# Substitution analysis of a minibinder against a glyoxalase family protein

The target was a glyoxalase/bleomycin resistance/extradiol dioxygenase family protein.

Target sequence: MNIAHVALWTRSLDAQVQFWETVFGGRSNDRYVSKNRPGFKSHFITLDDGPTIELMTLPGLPSAPSHPEFVGWAHIAINVGSKAQVDSMAAQAQASGSLLSAPRMTGDGFYEAVIADPDGNRIELVGA

Starting binder sequence: SEEREARKRRARILLGLMAYFAAKGNDVVSEEQAEEISEFLSPEEIEETKAEFRERIEEALAQ

All structures and outcomes below were computed, and none was measured experimentally.

Design 1. F21D was predicted to be strongly deleterious relative to the starting binder, the initial reference. In the binder's first helix, Phe21 had lain against target Gln18, Phe19 and Thr22. With aspartate there, the complex could not be modelled reliably. A short, charged side chain probably could neither cover this helical surface nor tolerate burial beside Phe19.

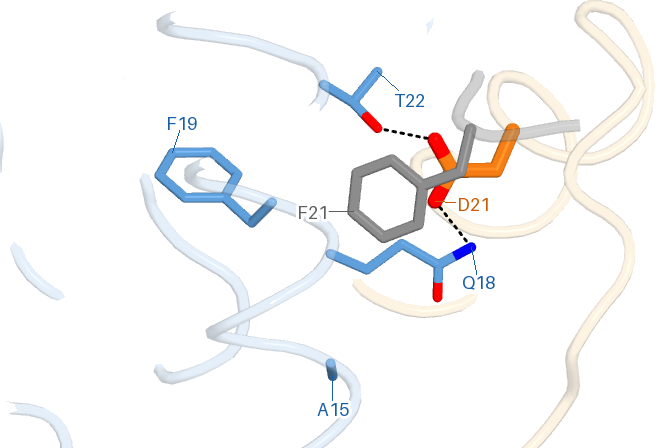
F21D beside target Ala15, Gln18, Phe19 and Thr22, with the old side chain in gray, the new one in orange and target residues in blue. Here and below, any dashes link polar atoms that lie close in one sampled model; the text follows the consensus of the predictions, so the two can differ.

Design 2. V28I was predicted to be neutral, and the reference was unchanged. This binder loop residue hydrogen-bonded to target Gln18 through its backbone both before and after, which may explain why a slightly larger side chain mattered little. Hydrogen bonds from binder Asn26 to target Thr22 and from binder Glu32 to the target backbone were lost without evident cost.

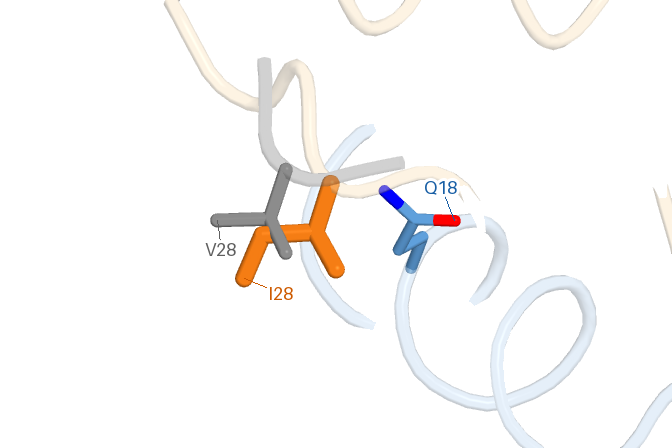
V28I with target Gln18.

Design 3. With E36Q, the modelled interface improved. Glu36, in the binder's second helix, had hydrogen-bonded to target Ser12. Glutamine kept that bond, packed against target Arg11 and bonded to its backbone. An amide can donate as well as accept hydrogen bonds, which plausibly suited this loop better than a carboxylate. Elsewhere, binder Leu17 gained contact with target Asp117, and binder Arg7 no longer lay close to target Arg11. This design became the reference.

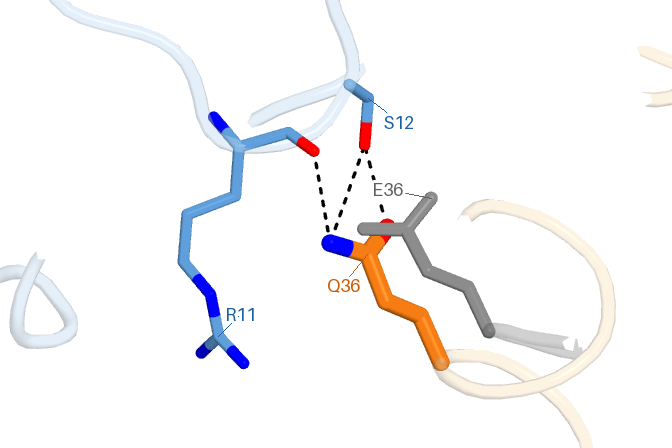
E36Q with target Arg11 and Ser12.

Design 4. L17Q was expected to reduce affinity sharply and was not retained. Leu17, in the binder's first helix, had nestled among target Phe19, Ser98, Asp117 and Pro118. Glutamine formed a hydrogen bond to the backbone of target Ala116 but lost the Phe19 and Asp117 contacts, and binder Arg10 lost its bond to the backbone of target Ala64. The new polar interaction apparently did not compensate for removing leucine from a partly hydrophobic site.

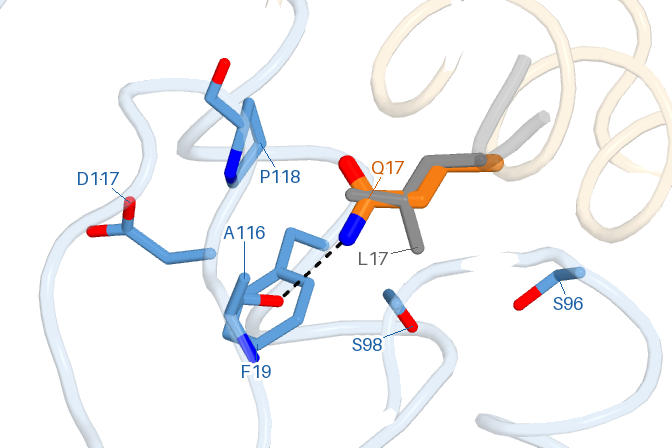
L17Q among target Phe19, Ser96, Ser98, Ala116, Asp117 and Pro118.

Design 5. R10W was predicted to be highly deleterious, leaving the reference in place. From the first helix, binder Arg10 had rested against target Ala64 and hydrogen-bonded to the backbone of Ala64 and Pro65. The tryptophan variant yielded no dependable binding mode. A rigid indole was probably a poor replacement for a flexible side chain whose guanidinium group can reach neighbouring backbone carbonyls.

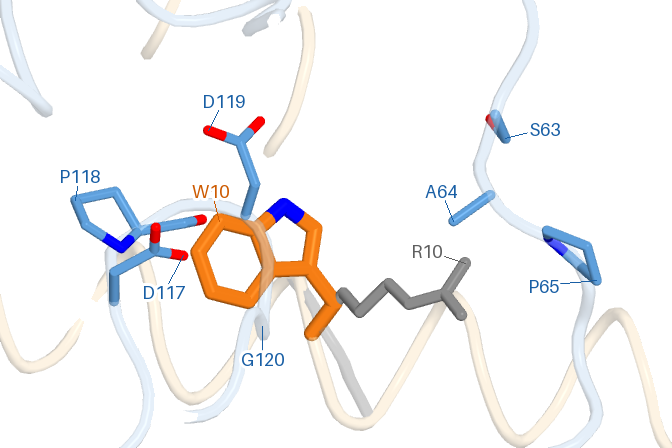
R10W, laid onto the earlier design's pose, near target Ser63, Ala64, Pro65, Asp117, Pro118 and Asp119.

Design 6. The modelled interface deteriorated with F53I, which was discarded. Phe53, in the binder's third helix, had covered target Ser96 and Gly97, whereas isoleucine reached only Ser96. Binder Arg56 also lost its hydrogen bond to the backbone of target Gln94. The β-branched side chain may have fitted awkwardly against the end of this target helix.

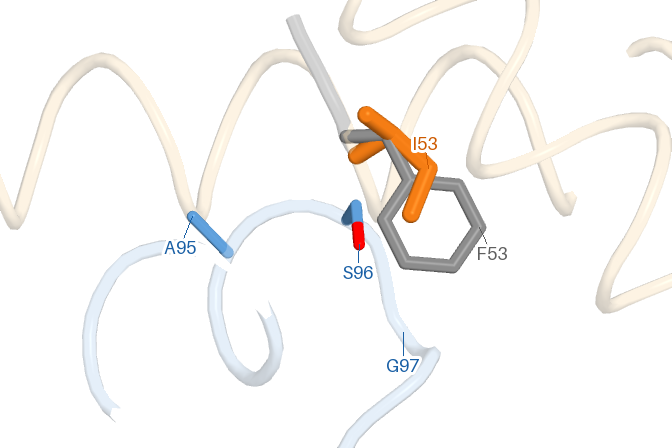
F53I with target Ala95, Ser96 and Gly97.

Design 7. R7K was predicted to be neutral and was not adopted. In the reference, Arg7 of the binder's first helix only grazed target Ser63, and lysine did the same. The exchange preserved both the positive charge and the marginal contact, consistent with the lack of effect.

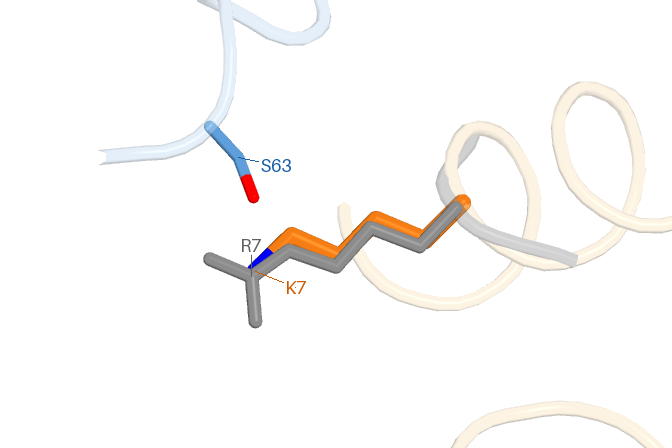
R7K with target Ser63.

Design 8. Y20I was expected to reduce affinity, so the reference stood. Tyr20, in the binder's first helix, had contacted target Thr22, Gln92 and Ser96 and hydrogen-bonded to Gln92. Isoleucine retained only the Ser96 contact, while binder Lys24 took over hydrogen bonding to Gln92. Its β-branched shape, less favorable within a helix, may have contributed to the decline.

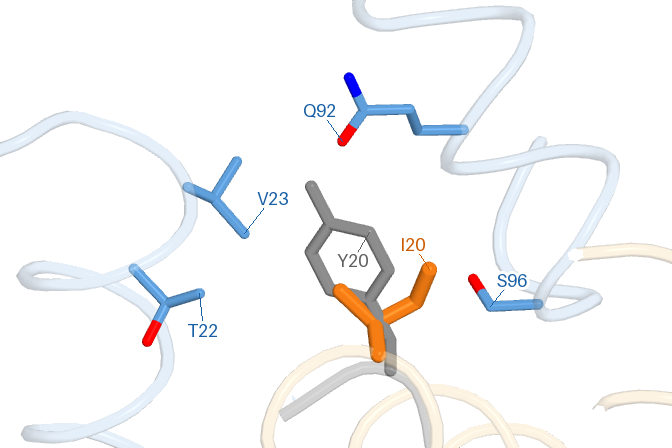
Y20I with target Thr22, Val23, Gln92 and Ser96.

Design 9. Y20L was predicted to be beneficial. Like isoleucine, leucine kept only the contact with target Ser96, and binder Lys24 again bonded to target Gln92. The tyrosine ring and hydroxyl were therefore dispensable, but these contacts did not explain why the isomers diverged. Leucine's higher helix propensity and more distant branch point offered a possible reason. Binder Arg7 also returned to the vicinity of target Arg11 and bonded to target Ser63. The design, carrying E36Q+Y20L, became the reference.

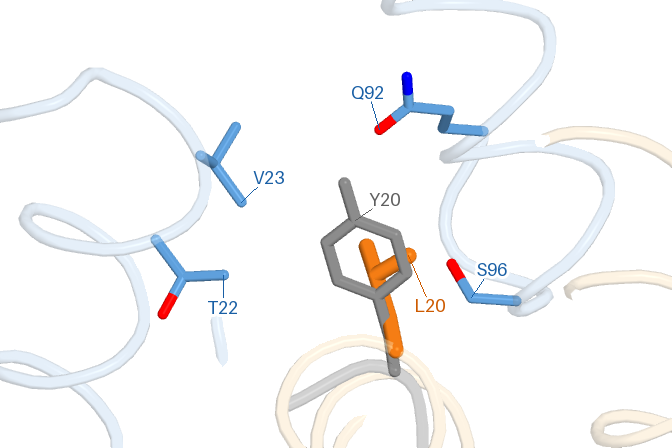
Y20L with target Thr22, Val23, Gln92 and Ser96.

Design 10. R7D was expected to enhance affinity. Binder Arg7 had hydrogen-bonded to target Ser63 while holding its positive charge near target Arg11. Aspartate preserved the Ser63 bond and removed the like-charge pairing, and binder Gln36 regained its packing against Arg11. Relief of electrostatic repulsion was a likely explanation, consistent with the absence of any gain from lysine. The reference now carried E36Q+Y20L+R7D.

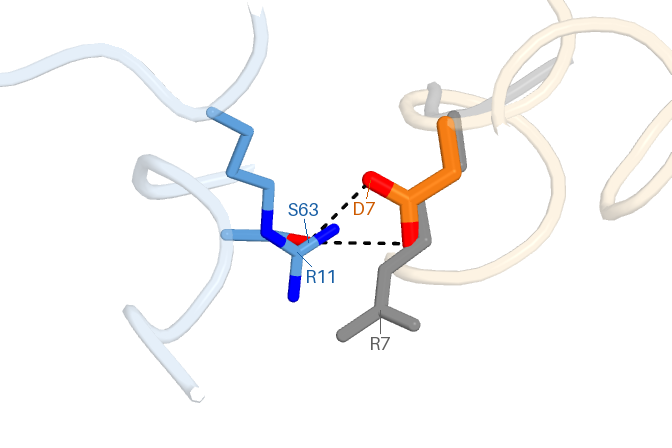
R7D with target Arg11 and Ser63.

Design 11. L17Q, applied to the updated reference, was predicted to be deleterious, though less severely than in design 4, and was not kept. Glutamine again bonded to the backbone of target Ala116 and lost the Asp117 contact, but this time remained against Phe19 as well as Ser98 and Pro118. The preserved Phe19 contact may have softened the penalty, although the site still appeared to prefer a nonpolar side chain.

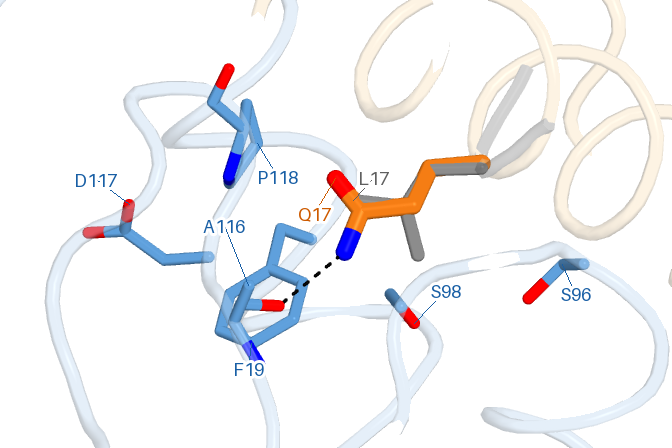
L17Q with target Phe19, Ser96, Ser98, Ala116, Asp117 and Pro118.

Design 12. With L17V, the modelled interface deteriorated markedly, and Leu17 was retained. Where leucine had fitted closely against target Phe19, Ser98, Asp117 and Pro118, valine merely brushed Phe19, Ser96, Ser98 and Pro118. Hydrophobicity alone was evidently insufficient, probably because the shorter side chain left the site underfilled.

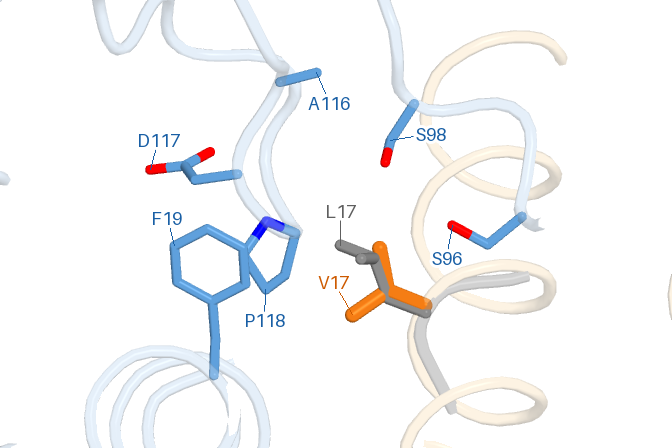
L17V with target Phe19, Ser96, Ser98, Ala116, Asp117 and Pro118.

Design 13. L17F was expected to reduce affinity and did not replace the reference. Phenylalanine kept all of leucine's target contacts and added Ala116, so lost contacts could not account for the result. Together with the glutamine and valine variants, this suggested a site selective for leucine's size and shape as well as its nonpolar character.

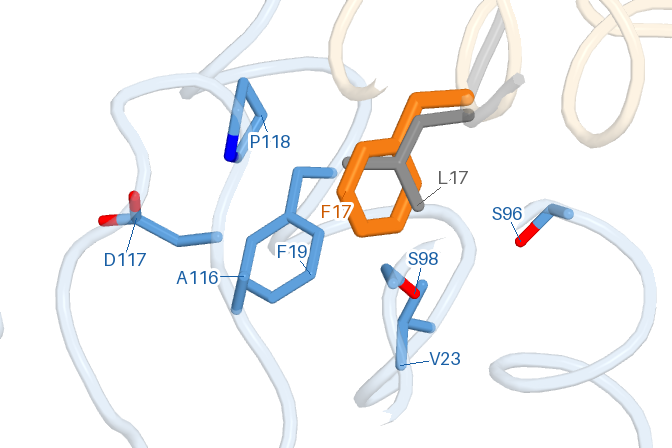
L17F with target Phe19, Val23, Ser96, Ser98, Ala116, Asp117 and Pro118.

Design 14. G16A was predicted to be strongly deleterious and was set aside. Gly16, in the binder's first helix, had made only glancing contact with target Ser96. Alanine pressed against that residue, and neighbouring binder Leu17 lost contact with target Asp117. Although alanine usually stabilizes helices, its methyl group may here have prevented the close approach that glycine allowed.

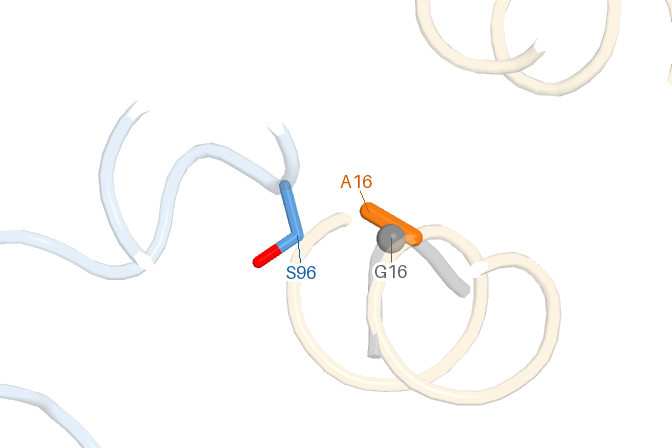
G16A with target Ser96.

Design 15. F53A was predicted to be neutral, and the reference kept Phe53. Alanine gave up the contacts with target Ser96 and Gly97 and only skimmed Ala95. Meanwhile, binder Ile13 gained contact with target Ser98, and binder Arg56 shifted its hydrogen bond from the backbone of target Gln94 to that of Ala95. The ring thus appeared nonessential, implying that the isoleucine penalty in design 6 reflected shape more than lost packing, although the two were tested on different references.

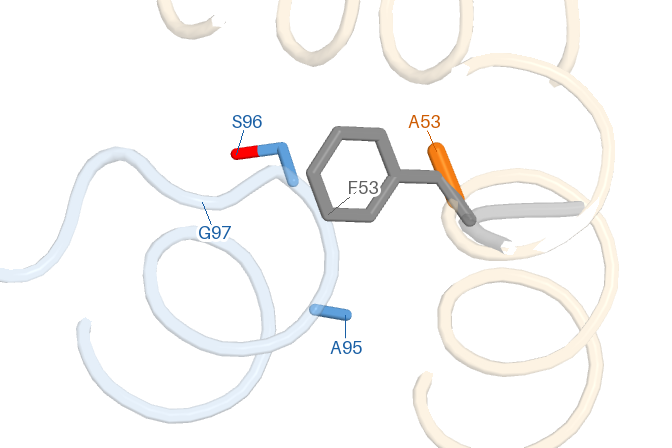
F53A with target Ala95, Ser96 and Gly97.

Design 16. E2D left the modelled interface essentially unchanged and was not carried forward. At the start of the binder's first helix, glutamate and aspartate both lay at the fringe of the interface, scarcely reaching target Ser66. Shortening the side chain while keeping its charge presumably disturbed little.

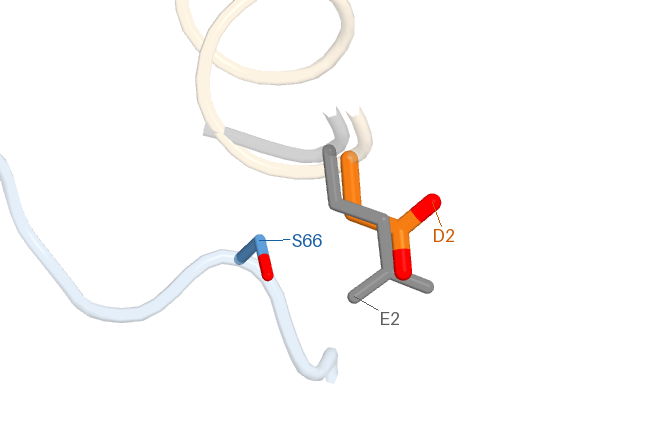
E2D with target Ser66.

The best design overall was design 10, carrying R7D+Y20L+E36Q. Its interface was modelled with confidence, and its predicted binding was far better than that of the starting binder.

Final binder sequence: SEEREADKRRARILLGLMALFAAKGNDVVSEEQAEQISEFLSPEEIEETKAEFRERIEEALAQ

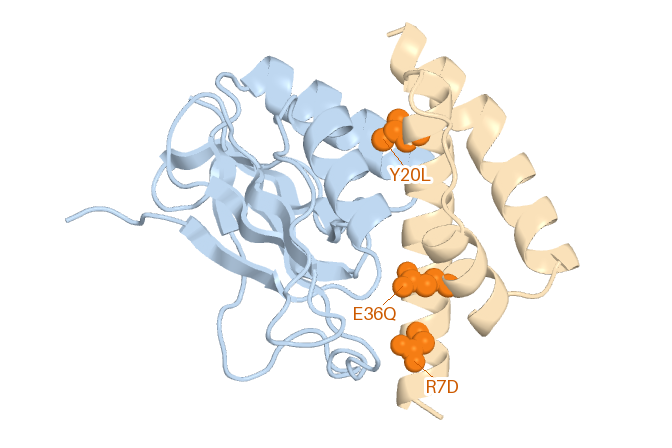
The final complex, with the target in pale blue, the binder in pale orange and the side chains that differ from the start as orange spheres.

The predictions favored a binder anchored by its first helix. The key binder residues were Phe21 against target Gln18, Phe19 and Thr22, Leu17 between target Phe19 and Pro118, and Arg10 bonding to the backbone of target Ala64 and Pro65. Beside target Ser96, glycine was preferred at binder position 16 and leucine at position 20. Near target Arg11, the models favored aspartate over a positive charge at position 7, and a neutral amide over glutamate at position 36. Binder Asn26, Ser30 and Gln33 supplied further hydrogen bonds to target Asp14, Gln18 and Thr22 but were not varied. Positions 2 and 28 tolerated conservative changes, and position 53 tolerated alanine. The predictions argued against aspartate at 21, tryptophan at 10, even a methyl group at 16, isoleucine at 20 or 53, and polar, shorter or aromatic replacements for Leu17.